# Substitutions in a helical minibinder against a Flavobacteriales replicase

The starting design is a 76-residue minibinder that lays two helices against a replicase from Flavobacteriales. The target sequence may represent a single domain.

Target: MIEREYLDVNTIAKTNEMSARNVRKIINKIKHKKSKDLLYKDKLDQWQVHHLLLPEFKRKRNKIVKHYALTIDPCCDYSNKDIDEIMQFVFTQTGDENLEINYTIEKKKANNQNHIHCYIKSNQKRKLLQCVKLAFTKTNYYENDIYDLEGWKRYITKDGNPINTIKN

Starting design: AERLRRRRFERQLRRAFREVMKLQDEGDVAKSRGGSRRTVRRYERAFERARQSFHRFFRAFLEFLREERRRRERRR

Here is the predicted structure of the unmutated complex.
Amino acid sequence: MIEREYLDVNTIAKTNEMSARNVRKIINKIKHKKSKDLLYKDKLDQWQVHHLLLPEFKRKRNKIVKHYALTIDPCCDYSNKDIDEIMQFVFTQTGDENLEINYTIEKKKANNQNHIHCYIKSNQKRKLLQCVKLAFTKTNYYENDIYDLEGWKRYITKDGNPINTIKN
Amino acid sequence: AERLRRRRFERQLRRAFREVMKLQDEGDVAKSRGGSRRTVRRYERAFERARQSFHRFFRAFLEFLREERRRRERRR
Repeated sequence: MIEREYLDVNTIAKTNEMSARNVRKIINKIKHKKSKDLLYKDKLDQWQVHHLLLPEFKRKRNKIVKHYALTIDPCCDYSNKDIDEIMQFVFTQTGDENLEINYTIEKKKANNQNHIHCYIKSNQKRKLLQCVKLAFTKTNYYENDIYDLEGWKRYITKDGNPINTIKN
Repeated sequence: AERLRRRRFERQLRRAFREVMKLQDEGDVAKSRGGSRRTVRRYERAFERARQSFHRFFRAFLEFLREERRRRERRR
């Protein structure tokens, strides 16, 4: 287990050889796009950044991204069975022959509602996201590229929830 | 009988969903081409009607599946 799951601004700055100002600049650029589980302010009003987001602070090299992460926070109290049916509907309506949806269902402690963590392989990301937004009615969703698939798998299964897979 | 009813539901959902997607795309095109406020509002109203219709169907479908599961549990 990594001793620190979340990193502060100064640690990121030191690790990536950049100024704390530049780190905060990047955070401000991405904060609306990331789940609060990955990027949040603590009680002392200091940024805490999950180590899975560290690639956002490095100069990116062109790599083929095979999967992307998606977190879905439905506005409704859907059961696990409901979520399974909705995900199946999203799969069929996207119509992507290479589509693979992998997801876990986790119950949020704050409101006892289910939310979904995914890693998805798709050639039609825009259409998939449209399907998700319409199928889950009003929902918040958060996406990011995955450069460490095994790290993401460990993150979404950390509470023992199984991965459900839908593919051709 | 139940398999045919389920297939009819799925077809209706597919049609309703495609209509919502079509109207969203058409509304987006109208906005990008600088359409009048009246024209954009027409697409938005049509989209909202289609979206609400889809959600009514989808809710009914989820209830159908819940009822189907309850019937299977009663039979064993």

Binder helix 1 sets L13, F17, V20 and M21 against a largely hydrophobic target surface that includes F89, C131 and L134. From helix 2, F54 rests on target F89, and F58 on target I86, F89 and A135. Binder R6 and R66 form salt bridges with target E85 and D82, while Q24 and H55 hydrogen-bond to target Q130 and the backbone of L134, respectively.

All structures and outcomes here come from computation, not from an assay. Each design is compared with the parent, the best design up to that point.

## 1. F54->Y

The binder bearing F54->Y is predicted to engage the target far more tightly than the parent does. This helix 2 ring moves from target F89 to L134. Binder F17, V20 and Q24 gain contacts with target K127, Q130 and R126, respectively, while the R6 salt bridge, F17's contact with F89 and M21's with L134 are lost. The added hydroxyl may favor a different seating of the ring, though these exchanges do not clearly explain so large a gain. This design becomes the parent.

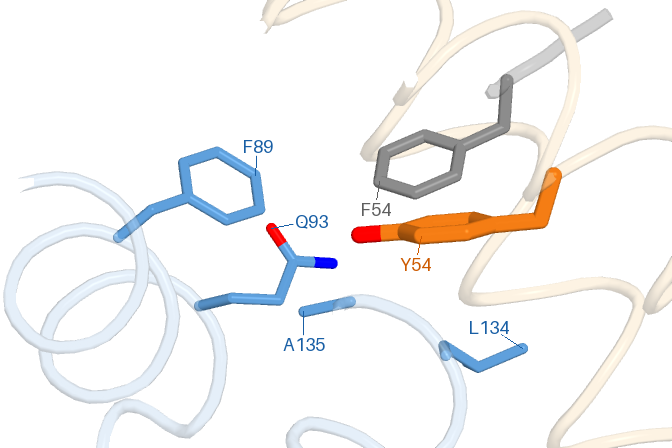
F54->Y, with the old side chain in gray, the new one in orange, and target F89, Q93, L134 and A135 in blue. These views use one predicted model apiece and draw its polar contacts as dashes; only those that persist from model to model count as bonds in the text.

## 2. L13->I

The L13->I variant is expected to leave the binder less able to bind the target. Both side chains pack against target F89 from helix 1, so the contacts do not account for the drop. Isoleucine branches closer to the backbone and may fit the ring or the helix less comfortably. L13 stays.

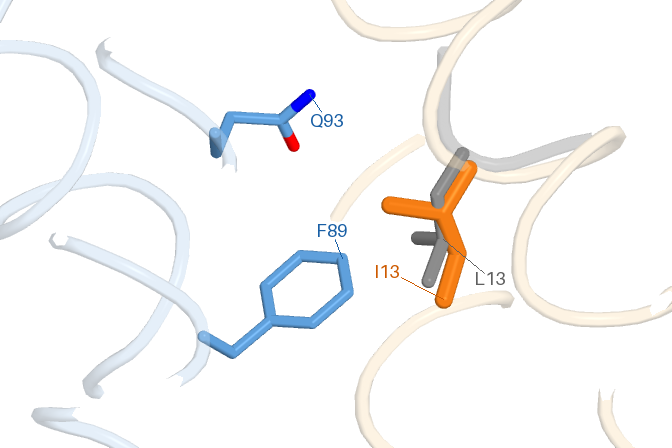
L13->I beside target F89 and Q93.

## 3. Q24->Y

What Q24->Y produces in the model is much weaker binding. Tyrosine lies against target R126, as glutamine does. Binder H55 gains a hydrogen bond to target T137, but V20 loses target Q130. A rigid, bulky ring may suit this polar part of the helix 1 interface less well than a flexible chain. The parent keeps Q24.

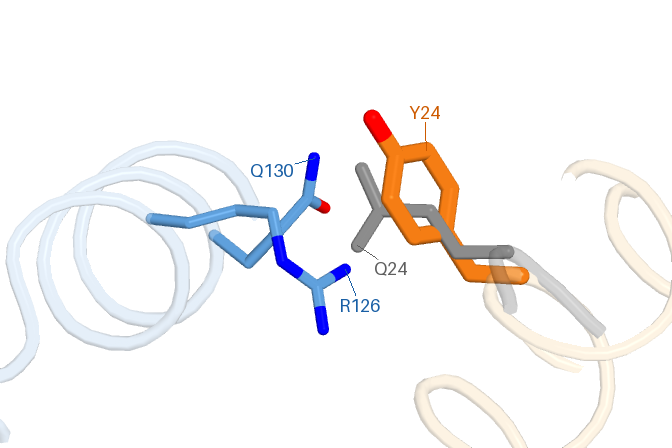
Q24->Y with target R126 and Q130.

## 4. F17->W

Entry for F17->W. Predicted verdict: a greatly impaired binder. In the parent, this helix 1 phenylalanine nestles among target Q93, K127, C131 and L134. The tryptophan variant cannot be placed on the target with confidence, so its contacts are unknown. The larger indole plausibly overfills the space. F17 is retained.

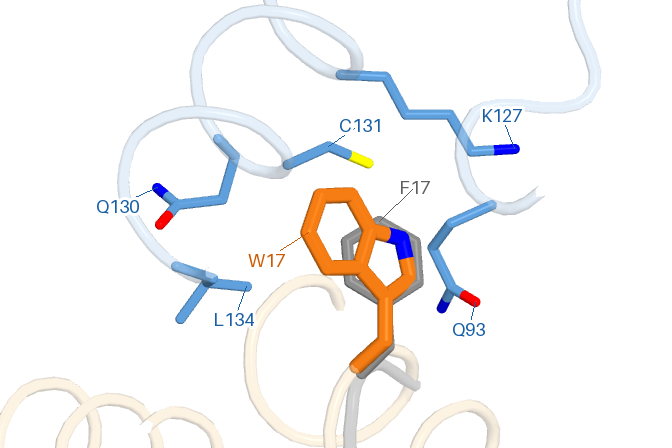
F17->W, with the variant laid onto the parent's pose, among target Q93, K127, Q130, C131 and L134.

## 5. R51->Q

The binder bearing R51->Q is computed to engage the target about as tightly as the parent does. Glutamine takes over arginine's contact with target L134 from helix 2. Leucine offers no charge to pair with, so the nonpolar stem of either side chain probably suffices. The parent is unchanged.

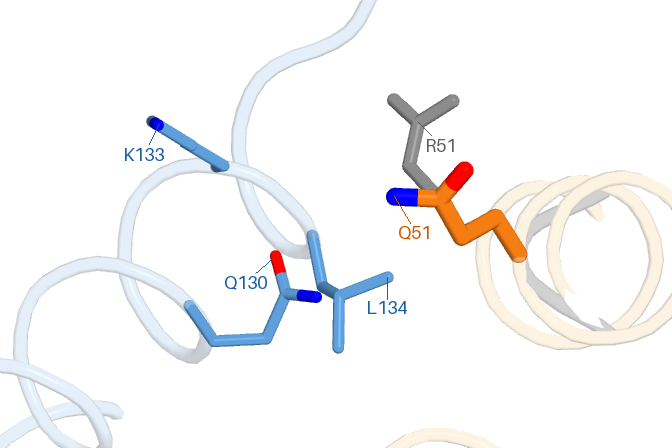
R51->Q near target Q130, K133 and L134.

## 6. R7->Q/R51->Q

The R7->Q/R51->Q variant is predicted to leave the binder about as able to bind the target as before. Position 7, on helix 1, has no lasting target contact with either residue, and Q51 again leans on target L134. With design 5, this suggests that neither positive charge matters much here. Neither substitution is carried forward.

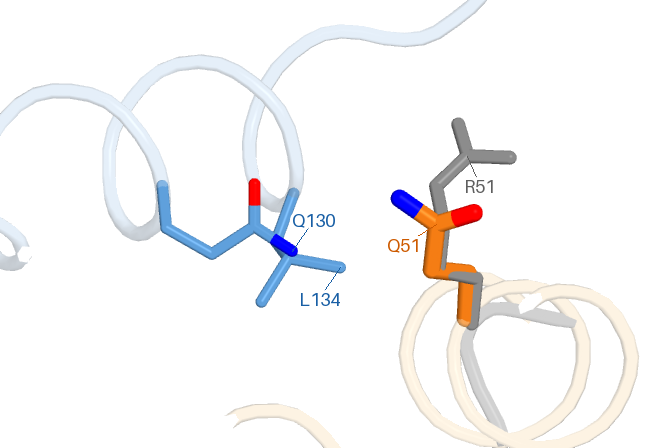
R51->Q near target Q130 and L134, with the parent laid onto the new pose.

## 7. Q24->Y/H55->E

What Q24->Y/H55->E produces is much weaker predicted binding. The pose shifts, and position 24 moves from target R126 to Q130. On helix 2, H55's packing and backbone hydrogen bond with target L134 give way to E55 resting on target T137.

Binder R6, F17 and M21 regain target E85, F89 and L134, respectively, but F17 leaves K127, V20 leaves Q130, and binder D25 loses its salt bridge with R126. Q24->Y alone is already very costly, so the drop cannot be pinned on E55. The pair is dropped.

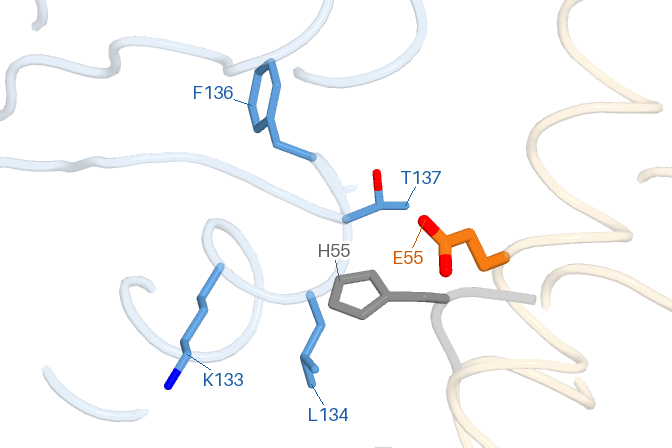
H55->E with target K133, L134, F136 and T137.

## 8. F61->K

Entry for F61->K. Computed verdict: a severely impaired binder. F61 on helix 2 packs against target F89, whereas lysine finds no stable partner. Binder Y54 now touches F89 and Q24 hydrogen-bonds to target Q130, but the contacts gained in design 1 by F17, V20 and Q24 disappear. A charged, flexible chain appears to be a poor replacement for an aromatic ring at this hydrophobic spot. F61 stays.

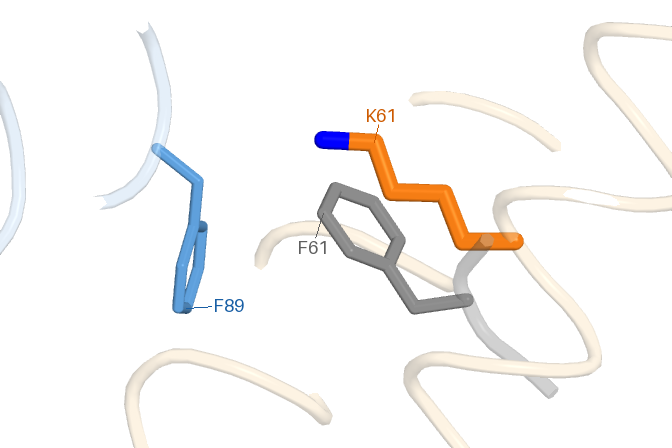
F61->K beside target F89.

## 9. F47->Y

The binder bearing F47->Y is expected to engage the target about as tightly as the parent does. F47 on helix 2 only grazes target Q130, and tyrosine forms a hydrogen bond with it. A bond at the interface edge may gain little over the bonds both groups could make with water. The substitution is not adopted.

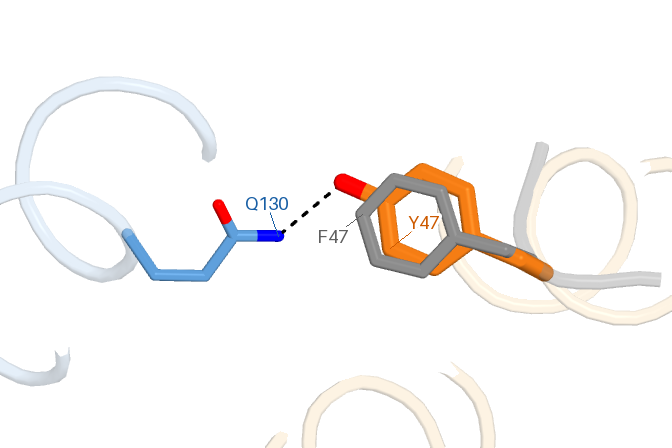
F47->Y beside target Q130.

## 10. L13->S

The L13->S variant is predicted to leave the binder far less able to bind the target. Serine still touches target F89, but offers much less nonpolar surface. Binder R6 regains target E85, Y54 reaches F89 and Q24 hydrogen-bonds to Q130, while F17, V20 and Q24 lose target K127, Q130 and R126, respectively. Together with design 2, this suggests that both leucine's size and its shape matter. L13 remains.

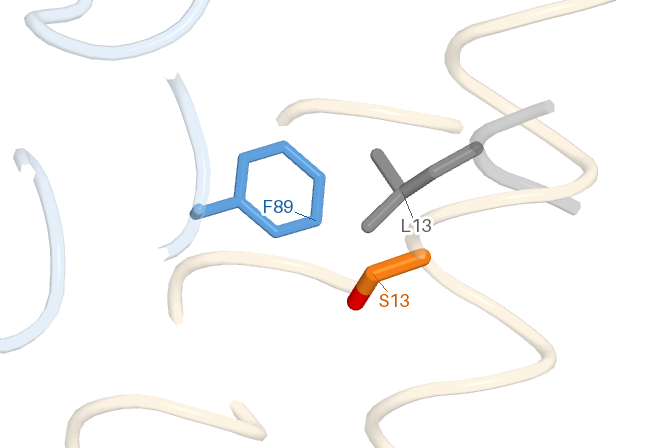
L13->S beside target F89.

## 11. R14->Y/D25->E

What R14->Y/D25->E produces in the model is far weaker binding. Both sit on helix 1. Y14 packs against target Q93, which arginine only brushes, while E25 keeps just a faint contact with target R126 in place of aspartate's salt bridge. The longer acid may be misaligned, or the ring poorly accommodated; this design cannot separate the two. Neither is kept.

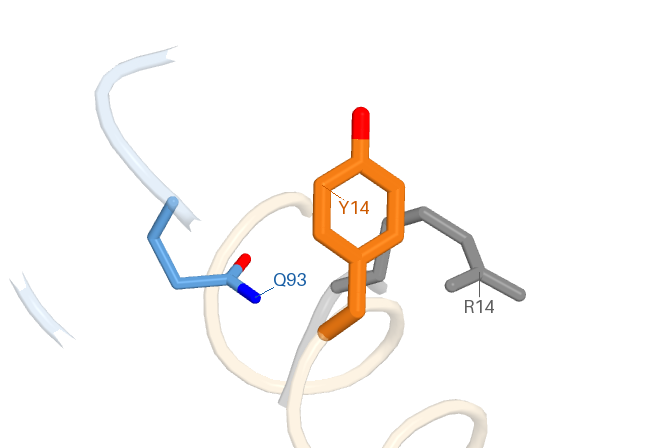
R14->Y beside target Q93.

## 12. Q24->E

Entry for Q24->E. Predicted verdict: a roughly equivalent binder. Glutamate turns the packing against target R126 into a salt bridge, but binder D28 loses its own bridge to that arginine. One acid seems simply to replace another as its partner. Unlike tyrosine, glutamate preserves glutamine's shape, which may be why it is tolerated. The parent keeps Q24.

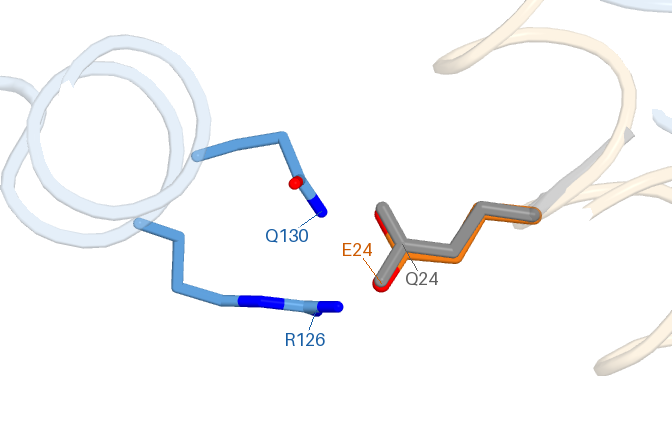
Q24->E with target R126 and Q130, the parent laid onto the new pose.

## 13. R66->K

The binder bearing R66->K is predicted to engage the target much less tightly than the parent does. R66 on helix 2 forms a salt bridge with target D82, whereas lysine hardly reaches D82 or E85. The charge is conserved, so arginine's extra length and broad hydrogen-bonding group are probably what count. R66 stays.

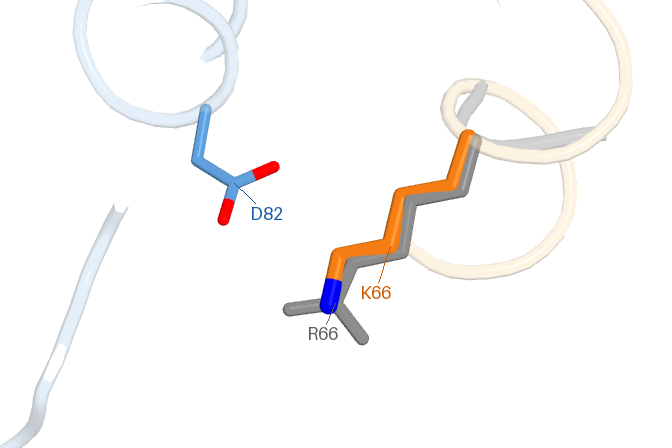
R66->K beside target D82, with the parent laid onto the new pose.

## 14. F47->Q

The F47->Q variant is expected to leave the binder's ability to bind about the same. The ring's faint contact with target Q130 disappears, glutamine makes no persistent contact, and binder V20 also loses Q130. As with tyrosine in design 9, the result suggests that position 47 contributes little in this pose. F47 is retained.

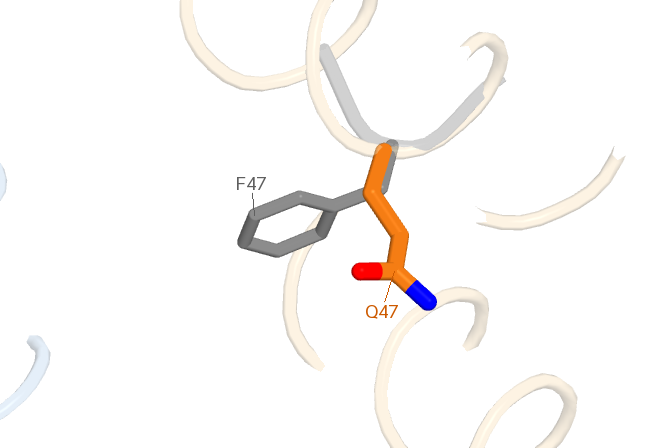
F47->Q, with the parent laid onto the new pose and no target residue close enough to be drawn.

## 15. R14->T/H55->E

What R14->T/H55->E produces is tighter predicted binding. T14 hydrogen-bonds to target Q93, where arginine makes only a glancing contact. E55 gives up histidine's interactions with target L134 and rests on T137. The pose shifts: binder R6 bridges to target E85 again and F17 gains target F89 and A135, while F17, V20 and Q24 lose K127, Q130 and R126, respectively.

Threonine's short polar side chain may suit the amide of Q93, but neither substitution is tested alone, so the credit belongs to the pair. This design becomes the parent.

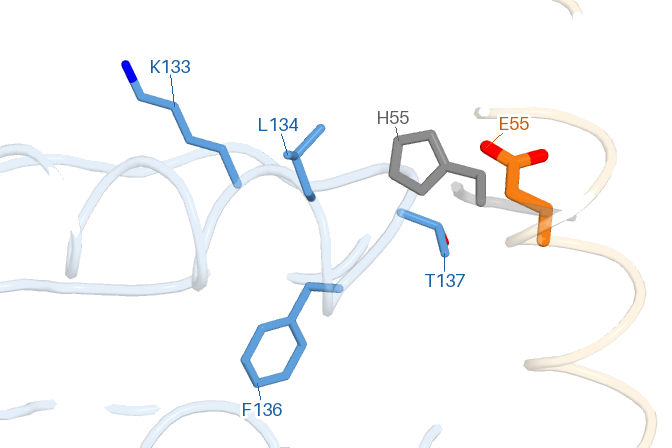
H55->E alongside target K133, L134, F136 and T137.

## 16. F58->L

Entry for F58->L. Computed verdict: an improved binder. F58 on helix 2 spans target Y78, I86 and T137, whereas leucine keeps only I86. Binder D25 and R69 also lose salt bridges with target R126 and D82. These losses do not explain the gain, though a smaller hydrophobic side chain may let the helix settle more comfortably. The substitution is carried forward.

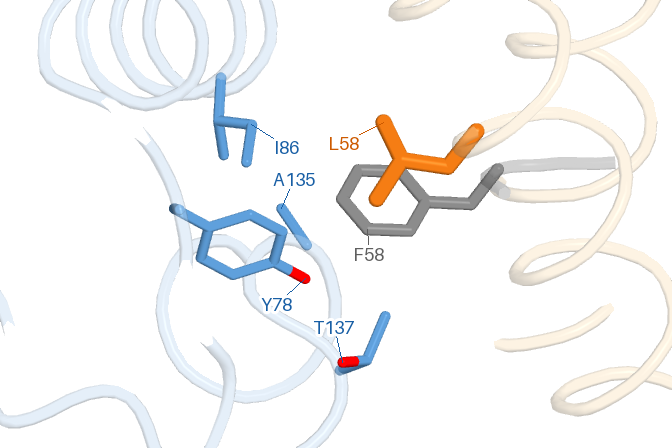
F58->L among target Y78, I86, A135 and T137.

## The resulting design

Design 16 is the best overall, carrying R14->T/F54->Y/H55->E/F58->L. It is predicted to bind far better than the starting design, and its interface is modelled with confidence.

Final design: AERLRRRRFERQLTRAFREVMKLQDEGDVAKSRGGSRRTVRRYERAFERARQSYERFLRAFLEFLREERRRRERRR

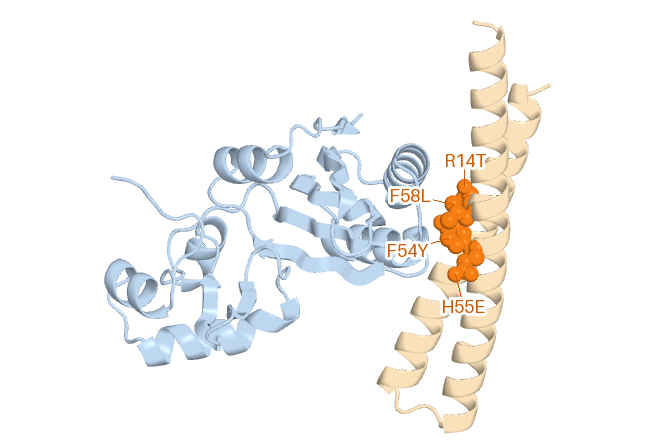
The final complex, with the target in pale blue, the binder in pale orange and the side chains that differ from the start as orange spheres.

## What this target wants from a binder

The predictions favor closely fitted hydrophobic side chains over target I86, F89, C131, L134 and A135. On binder helix 1, that means leucine at 13 and phenylalanine at 17. On helix 2, it means leucine at 58, phenylalanine rather than lysine at 61, and tyrosine at 54, which in the final model packs against target F89, A135 and T137 and hydrogen-bonds to the A135 backbone.

Around this core, the models favor arginine at binder position 66 for target D82, glutamine or glutamate at 24 near target R126 and Q130, and T14 together with E55, facing target Q93 and T137. Binder positions 7, 47 and 51 tolerate the substitutions tried.

The predictions argue against extra bulk at 17 or 24, isoleucine or serine at 13, lysine at 61 or 66, and the combination of Y14 with E25. An added hydrogen bond or salt bridge at the edge does not by itself improve predicted binding; the fit of each side chain appears to matter more than how much of the target it touches.